# Substitutions in a minibinder against a Sphingobacterium DUF600 protein

The target is a DUF600 domain-containing protein from Sphingobacterium.

Target sequence: MKTIDEIYHAIADNIKTVIGEEWGSAELKIETIGTMVSFTGEYADLTMDKKQINVDEFDFQLTFDILELHRITTANESNKWNKATVHLTSAGKFSMEFSWDQRYYDEIDRLSKQ

Starting binder: MSTIEKIREKLDELEKEPGNEKIIEEIAELLKELIKEVKKDPKLRKRIAELLGKAGANVKFNFALEELAEEGRFEEGLKDAIMAIRAILNALE

This is the structural model for those sequences.
């Protein structure tokens, strides 16, 4: 069982590993409903050009780590989330923001019933 | 029978037997196969990106359905897990 800090390190390590050049900042967007986890991300190179993070190269274990993070952080029912945004700099500054997007949940629910 | 159709049948079986670890494992394997098919097909990748509100972006998605097979962990999460799978299947057709 990983701690929150260990999960944050796993997120940062995956981002650093898949960016194969020098970079300044990165943003990773995470969505989760049920056991589904999705990732998208962008980074800025040293000239401030935005490029997509090659999220397909993330370790499969990261999916399980996000679900463990979700379990830990939502143990208090008042803290639910289905979206998160990670900000990481090459200097190692890390932050993560969580949100509940009801429209996203309702759209997934609506599509599931087609 | 397509991968999508196989998953739908197994989801119906799972709803009748929610704690059946063998059915959960079968769905998990079929989902891995489906994800491989999506990765190879640009049309399907585009549909998934559009579903997730990320048109034009590179999107990775996975299911960790095996977590539902562990005792005491995910009985409350089964409804949302099935909902998410069905939404993905419907988006791909």
């Amino acid at each position: 069982m990983k701690t929150i800090d260990e999960i944050y390190h796993a997120i940062a390590d995956n981002i650093k590993t898949v960016i194969g050049e020098e970079w300044g900042s990165a943003e990773l967007k995470i969505e989760t409903i049920g056991t589904m986890v999705s990732f998208t991300g962008e980074y800025a190179d040293l000239t401030m050009d935005k490029k997509q993070i090659n999220v397909d190269e993330f370790d499969f274990q990261l999916t399980f780590d996000i679900l463990e993070l979700h379990r830990i952080t939502t143990a208090n029912e008042s803290n639910k989330w289905n979206k998160a945004t990670v900000h990481l700099t090459s200097a190692g500054k890390f932050s993560m923001e969580f949100s509940w997007d009801q429209r996203y949940y309702d759209e997934i629910d609506r599509l599931s019933k087609q | 029978m397509s991968t999508i159709e196989k998953i739908r049948e197994k989801l119906d079986e799972l709803e009748k037997e929610p704690g059946n670890e063998k059915i959960i494992e079968e769905i998990a394997e079929l989902l891995k196969e489906l994800i491989k098919e999506v990765k190879k097909d640009p049309k399907l990748r585009k549909r998934i990106a559009e579903l997730l509100g990320k048109a034009g972006a590179n999107v990775k998605f996975n299911f960790a359905l095996e977590e539902l097979a562990e005792e005491g962990r995910f009985e409350e999460g089964l409804k949302d897990a099935i909902m998410a799978i069905r939404a993905i299947l419907n988006a791909l057709e």

Every structure and outcome here is a computed prediction, and none has been checked by experiment.

## The binder's strand and last helix

Round 1 combines K60V, A81R and N90F. Binder Lys60 pairs its backbone with target Phe39 and packs against Phe39, Val55 and Phe58. Binder Ala81 grazes target Gly34 and Thr35, while Asn90 hydrogen-bonds to the target backbone at Leu111 and Ser112. The variant underperforms badly in silico. Arg81 and Phe90 find packing partners, but Val60 only leans on Phe39. Lost backbone hydrogen bonds at 60 and 90 may explain the drop.

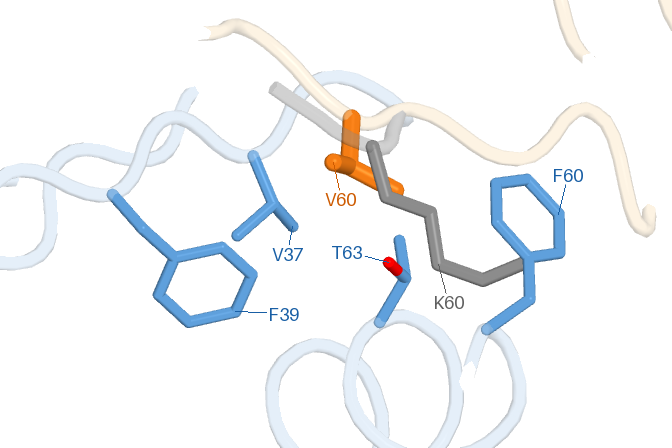
K60V near target Val37, Phe39, Phe60 and Thr63, with the old binder laid onto the new pose (old side chain gray, new orange, target residues blue). These views use one predicted model apiece and draw its polar contacts as dashes; the text goes by what most predictions agree on, which may be fewer bonds.

Round 2 makes M83Q in the binder's last helix, where methionine packs against target Tyr105, Ile108, Asp109 and Ser112. This is predicted to weaken binding greatly. Glutamine hydrogen-bonds to Asp109 but leaves Tyr105 and Ile108, suggesting that this patch needs nonpolar cover.

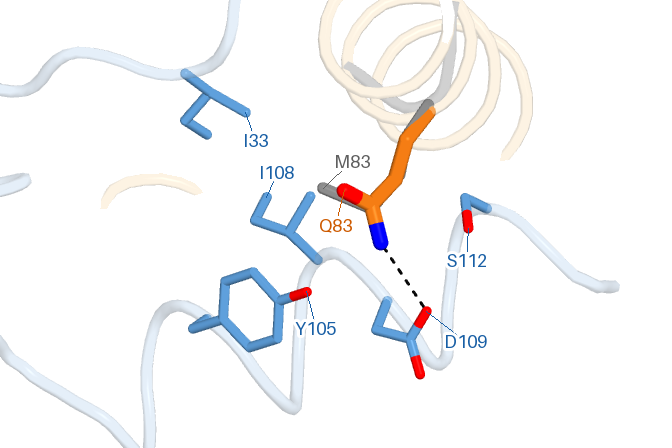
M83Q with target Ile33, Tyr105, Ile108, Asp109 and Ser112.

Round 3 tries A57K, at a binder loop residue that just brushes target Gln52. It outperforms the start in silico and becomes the working design. Lysine only skims target Thr40 and Gln52, so direct contacts explain little, though binder Lys54 no longer sits close to the like charge of target Lys29.

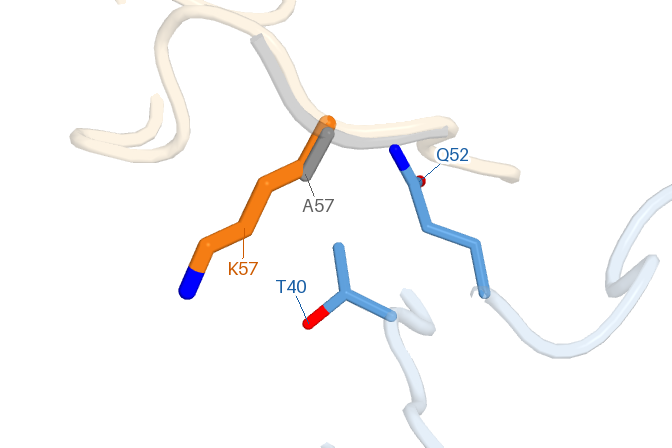
A57K beside target Thr40 and Gln52.

Round 4 brings G56R, K60R and F63W. Binder Gly56 makes a backbone hydrogen bond to target Gln52, Lys60 pairs with target Phe39, and Phe63 rests on target Met36. By the model, this variant is much less likely to bind. Both backbone links survive and tryptophan adds target Thr35, so the contacts offer no clear cause.

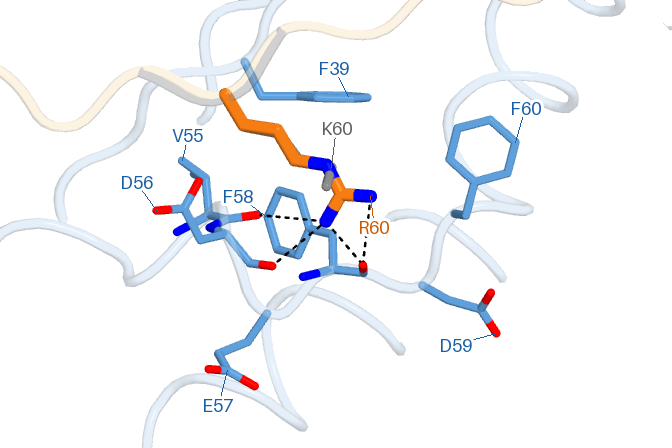
K60R among target Phe39 and residues Val55 to Phe60.

In round 5, N62E alters a binder strand residue that pairs with target Val37 and packs on target Phe60 and Thr63. Predicted binding is essentially unchanged, and Asn62 stays. Glutamate keeps those contacts, probably because the pairing depends on the backbone.

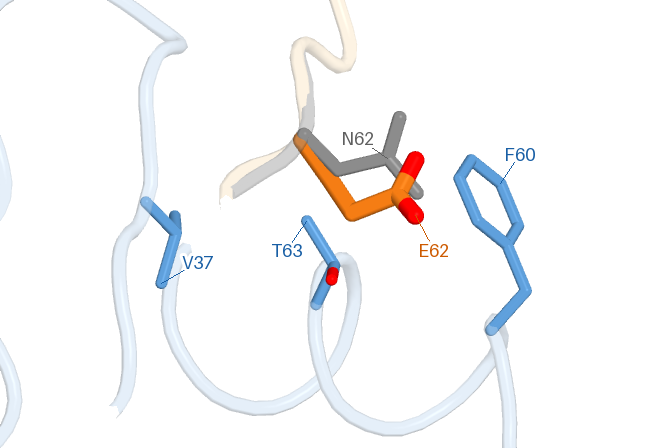
N62E with target Val37, Phe60 and Thr63.

Round 6 takes K60R alone, replacing the lysine that lies against target Phe39, Val55 and Phe58. It performs on a par with the working design in silico and is not adopted. Arginine preserves the pairing and hydrogen-bonds to the target backbone at Val55, Asp56 and Phe58. Either long, basic side chain seems to suit, which directs suspicion in round 4 toward G56R or F63W.

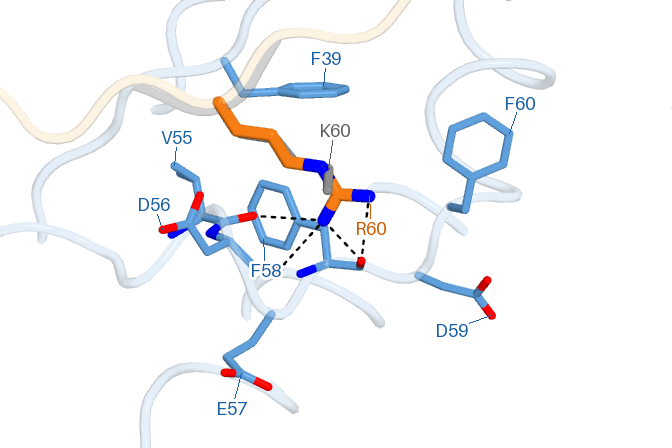
K60R on its own, with target Phe39 and residues Val55 to Phe60.

Round 7 joins F61N, N62L and A69G. Binder Phe61 packs on target Ser38, Asn62 pairs with target Val37, and Ala69 has no stable contact. The result is a far poorer predicted binder. Asn61 and Leu62 hardly reach the target and the Val37 pairing disappears, so a loosened strand is a plausible cause.

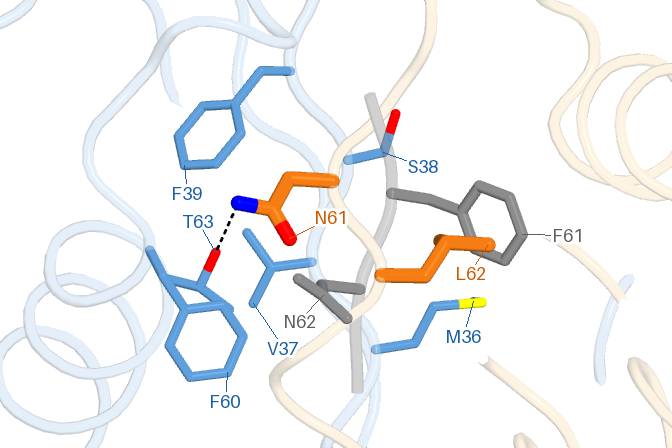
N62L and F61N facing target Met36 to Phe39, Phe60 and Thr63.

Round 8 tests N90D, where the binder's asparagine hydrogen-bonds to the target backbone at Leu111, Ser112 and Gln114. The model finds binding much less likely. Aspartate loses these bonds, probably because it cannot donate hydrogen bonds to the carbonyls exposed at the end of the target helix.

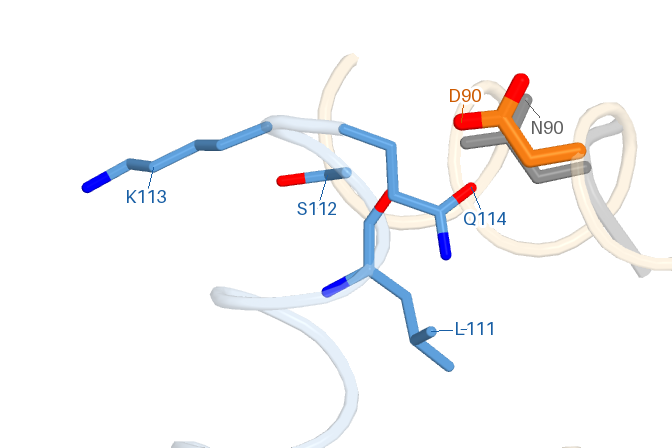
N90D near target Leu111, Ser112, Lys113 and Gln114.

## The loop and helices around the strand

Round 9 introduces G56S, L65W and E67N. Binder Gly56 bonds to target Gln52, Leu65 grazes target Thr35, and Glu67 packs on target Phe64. Together they are predicted to weaken binding sharply. Positions 65 and 67 keep their partners, but Ser56 and neighbouring Asn58 both lose their backbone bonds to Gln52. The loop may need glycine's flexibility, although G56S is not isolated.

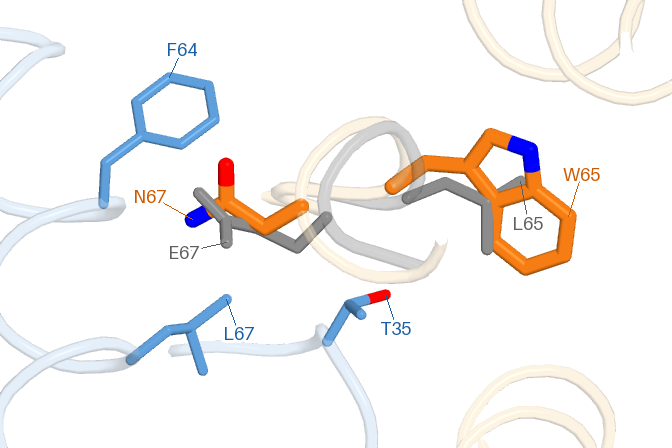
E67N and L65W with target Thr35, Phe64 and Leu67.

Round 10 makes K54Y, replacing a binder lysine that forms a salt bridge with target Glu31 and packs on Thr40. The variant is a comparable predicted binder, and Lys54 remains. Tyrosine hydrogen-bonds to Glu31 and packs on target Lys29, Glu31 and Thr40, perhaps compensating for the lost salt bridge and weaker contacts nearby.

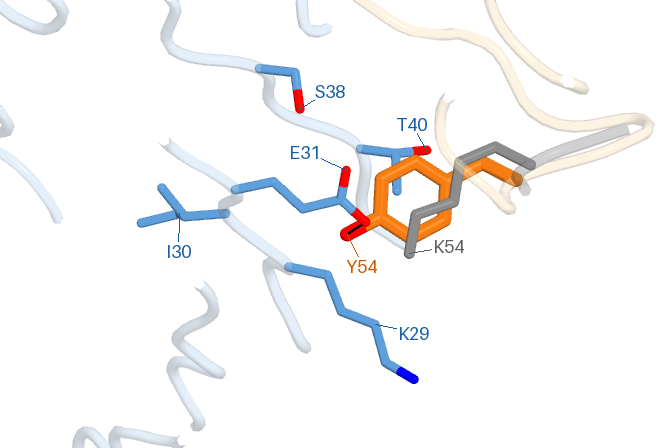
K54Y over target Lys29, Ile30, Glu31, Ser38 and Thr40.

Round 11 combines V59E, A81D and A84V. Binder Val59 sits on target Thr40, Ala81 on Gly34, and Ala84 on Ile33 and Met36. This set underperforms in silico. Asp81 gains hydrogen bonds to target Thr35, and Val84 trades Ile33 for Ile108. Glu59 makes only glancing contact, however, and binder Lys60 loses packing on target Phe39 and Phe58, which may outweigh the gains.

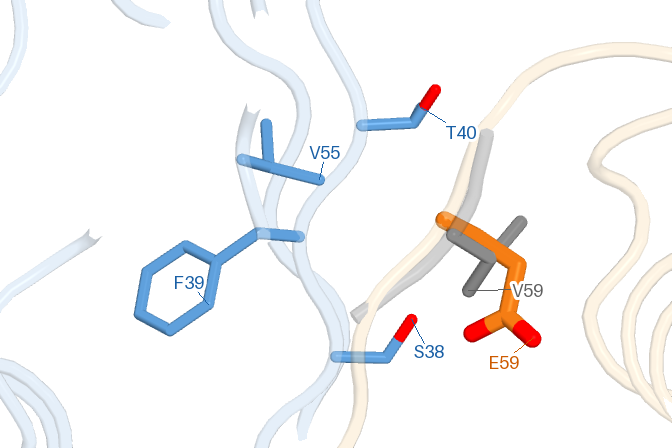
V59E near target Ser38, Phe39, Thr40 and Val55.

Round 12 isolates F61N, removing the binder ring that packs on target Ser38. Binding is predicted to weaken greatly. Asparagine hydrogen-bonds to Ser38, but binder Val59 comes off target Thr40 and Lys60 off target Phe58. The ring probably helps seat this stretch of the binder, and its loss could be enough to explain round 7.

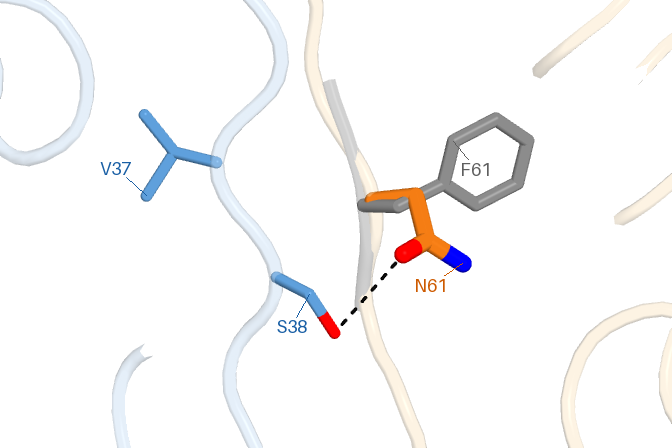
F61N beside target Val37 and Ser38.

Round 13 applies N58F, E66L and D80E. Binder Asn58 makes a backbone bond to target Gln52, Glu66 has no consistent partner, and Asp80 both bonds to and packs on target Tyr105. The combination underperforms by a wide margin in silico. The Gln52 and Tyr105 hydrogen bonds persist, but binder Ala84 leaves target Met36 and Asn90 loses its bond to Ser112. The last helix may have shifted, though no single substitution can be blamed.

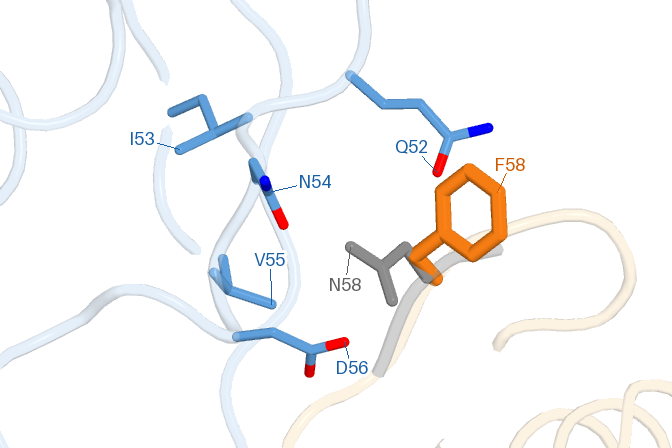
N58F alongside target Gln52 to Asp56.

## Contacts with the target's last helix and strands

Round 14 groups L51W, M83D and A87V. Binder Leu51 packs on target Ile108 and Leu111, Met83 covers the patch around Tyr105, and Ala87 meets Ile108, Leu111 and Ser112. The model rates this variant far less likely to bind. Val87 keeps its partners, while Trp51 loses Ile108. Asp83 abandons Tyr105 and Ile108 and brings a negative charge close to target Asp109, making it a likely contributor in light of round 2.

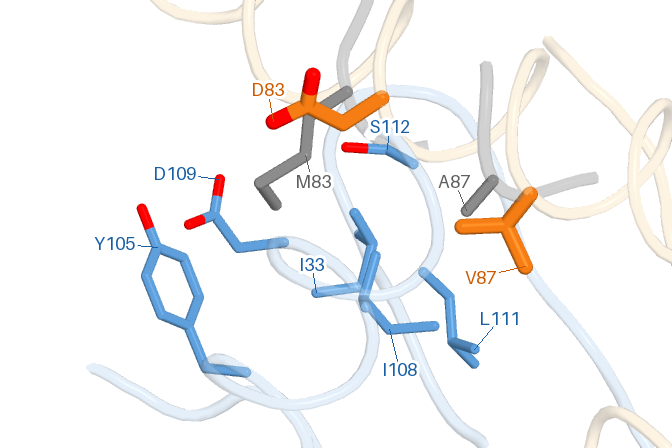
M83D and A87V with target Ile33, Tyr105, Ile108, Asp109, Leu111 and Ser112.

In round 15, F63D replaces the binder ring resting on target Met36. This gives a much poorer predicted binder. Aspartate turns to hydrogen-bond with target Thr35, which apparently cannot make up for uncovering the hydrophobic methionine.

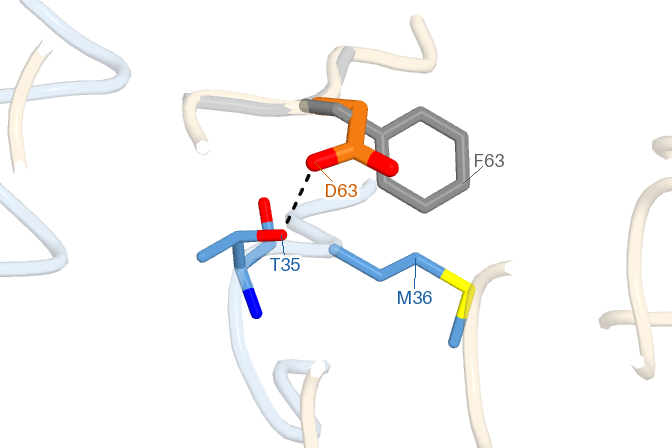
F63D next to target Thr35 and Met36.

Round 16 combines K54W, F63W and E66T. Binder Lys54 bridges to target Glu31, Phe63 lies on Met36, and Glu66 has no lasting contact. Predicted binding weakens severely. Trp54 hydrogen-bonds to Glu31 and Trp63 still reaches Met36, but the salt bridge from binder Arg45 to target Asp56 is lost. F63W also appears in round 4, so the larger ring may fit poorly, though it is never tested alone.

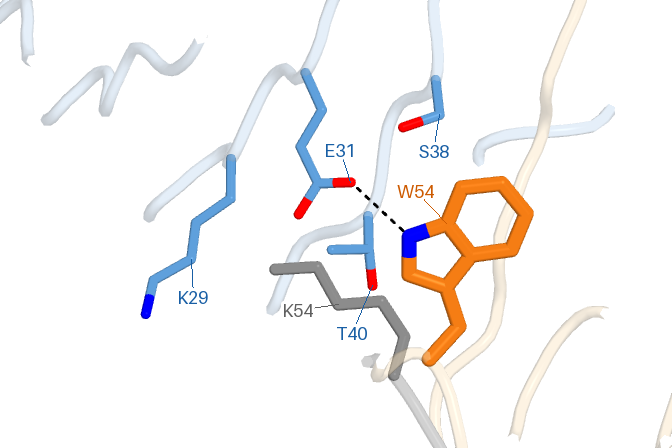
K54W with target Lys29, Glu31, Ser38 and Thr40.

Round 17 makes L65M, A81S and R86Q. Binder Leu65 brushes target Thr35, Ala81 packs on Gly34, and Arg86 on Ser112. The variant outperforms the working design in silico and takes its place. Met65 and Gln86 keep the old contacts, Ser81 hydrogen-bonds to the backbone and side chain of Thr35, and binder Asp80 and Met83 now pack on target Ile33. Serine may help anchor the helix, but Asp81 makes similar bonds in round 11 without a net gain, so the credit belongs to the set.

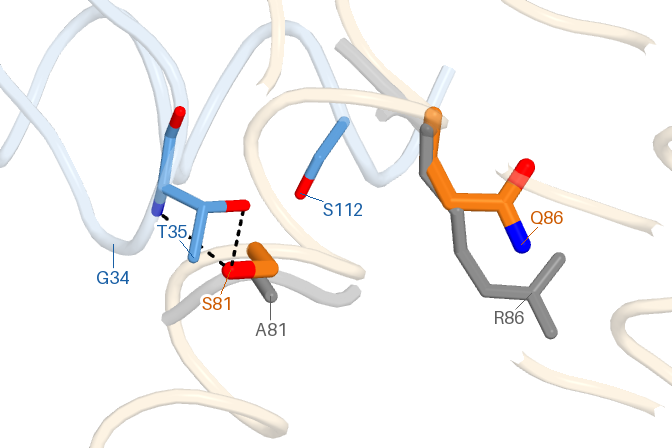
A81S and R86Q with target Gly34, Thr35 and Ser112.

Round 18 tries L51R, where the binder's leucine packs on target Ile108 and Leu111. By the model, binding is about as likely as before, and Leu51 is retained. Arginine only grazes target Glu107 and Leu111, while binder Ala87 regains contact with Ile108, possibly offsetting the loss.

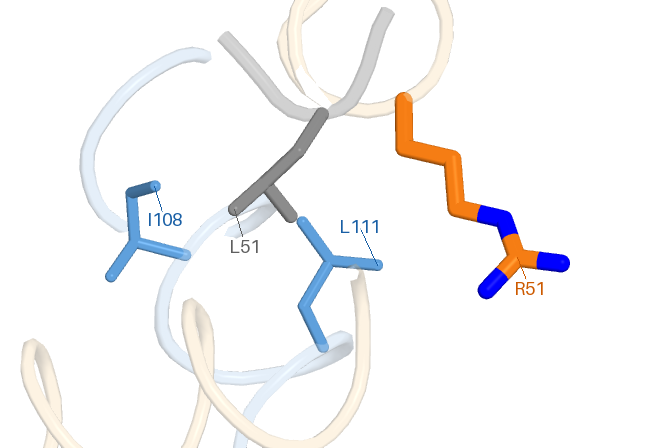
L51R beside target Ile108 and Leu111.

Round 19 brings K39P, V59K and A84V. Binder Lys39 packs on target Asp56, Val59 on Thr40, and Ala84 on Ile33 and Met36. The variant is a far poorer predicted binder. The model cannot place it reliably, so there are no contacts to interpret. Proline could disrupt the binder's second helix, and positions 59 and 84 also change in the underperforming round 11.

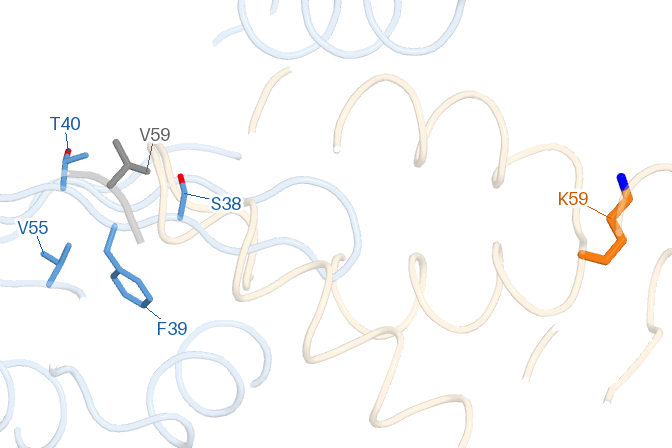
V59K near target Ser38, Phe39, Thr40 and Val55, with the variant laid onto the earlier design's pose.

## What this target asks of a binder

The best design comes from round 17 and carries A57K, L65M, A81S and R86Q. It is a far better predicted binder than the start, with a confidently modelled interface.

Final binder: MSTIEKIREKLDELEKEPGNEKIIEEIAELLKELIKEVKKDPKLRKRIAELLGKAGKNVKFNFAMEELAEEGRFEEGLKDSIMAIQAILNALE

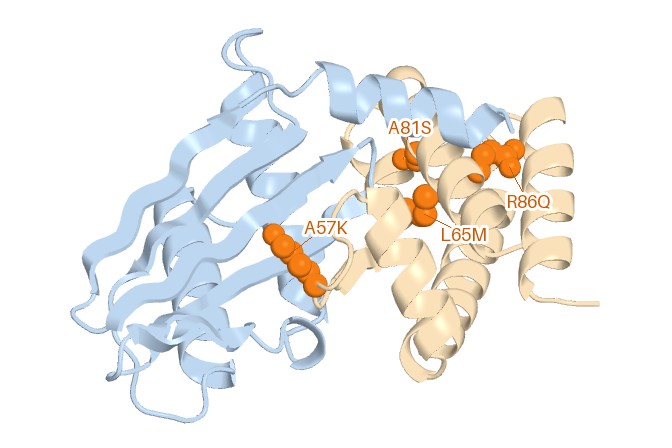
The final complex, target pale blue and binder pale orange, with side chains that differ from the start as orange spheres.

The predictions favor a binder strand whose residues 60, 62 and 64 pair with the backbone of target Phe39, Val37 and Thr35. Along it, they favor lysine or arginine at 60 and phenylalanine at 61 and 63, against target Ser38 and Met36. Position 62 accepts asparagine or glutamate. In the preceding loop, Lys57 is preferred to alanine, 54 takes lysine or tyrosine facing target Glu31, and Gly56 and Val59 look worth keeping, on evidence from combined substitutions only.

In the binder's last helix, the predictions favor methionine at 83 over target Tyr105 and Ile108, and a hydrogen-bond donor such as asparagine at 90 for the target backbone around Leu111. Ser81 is favored in company with Met65 and Gln86, and alanine appears the safer choice at 84.

The clearest things to avoid, by the model, are polar replacements at binder positions 61, 63 and 83 and aspartate at 90. At the first three, a new hydrogen bond fails to repay the loss of nonpolar packing.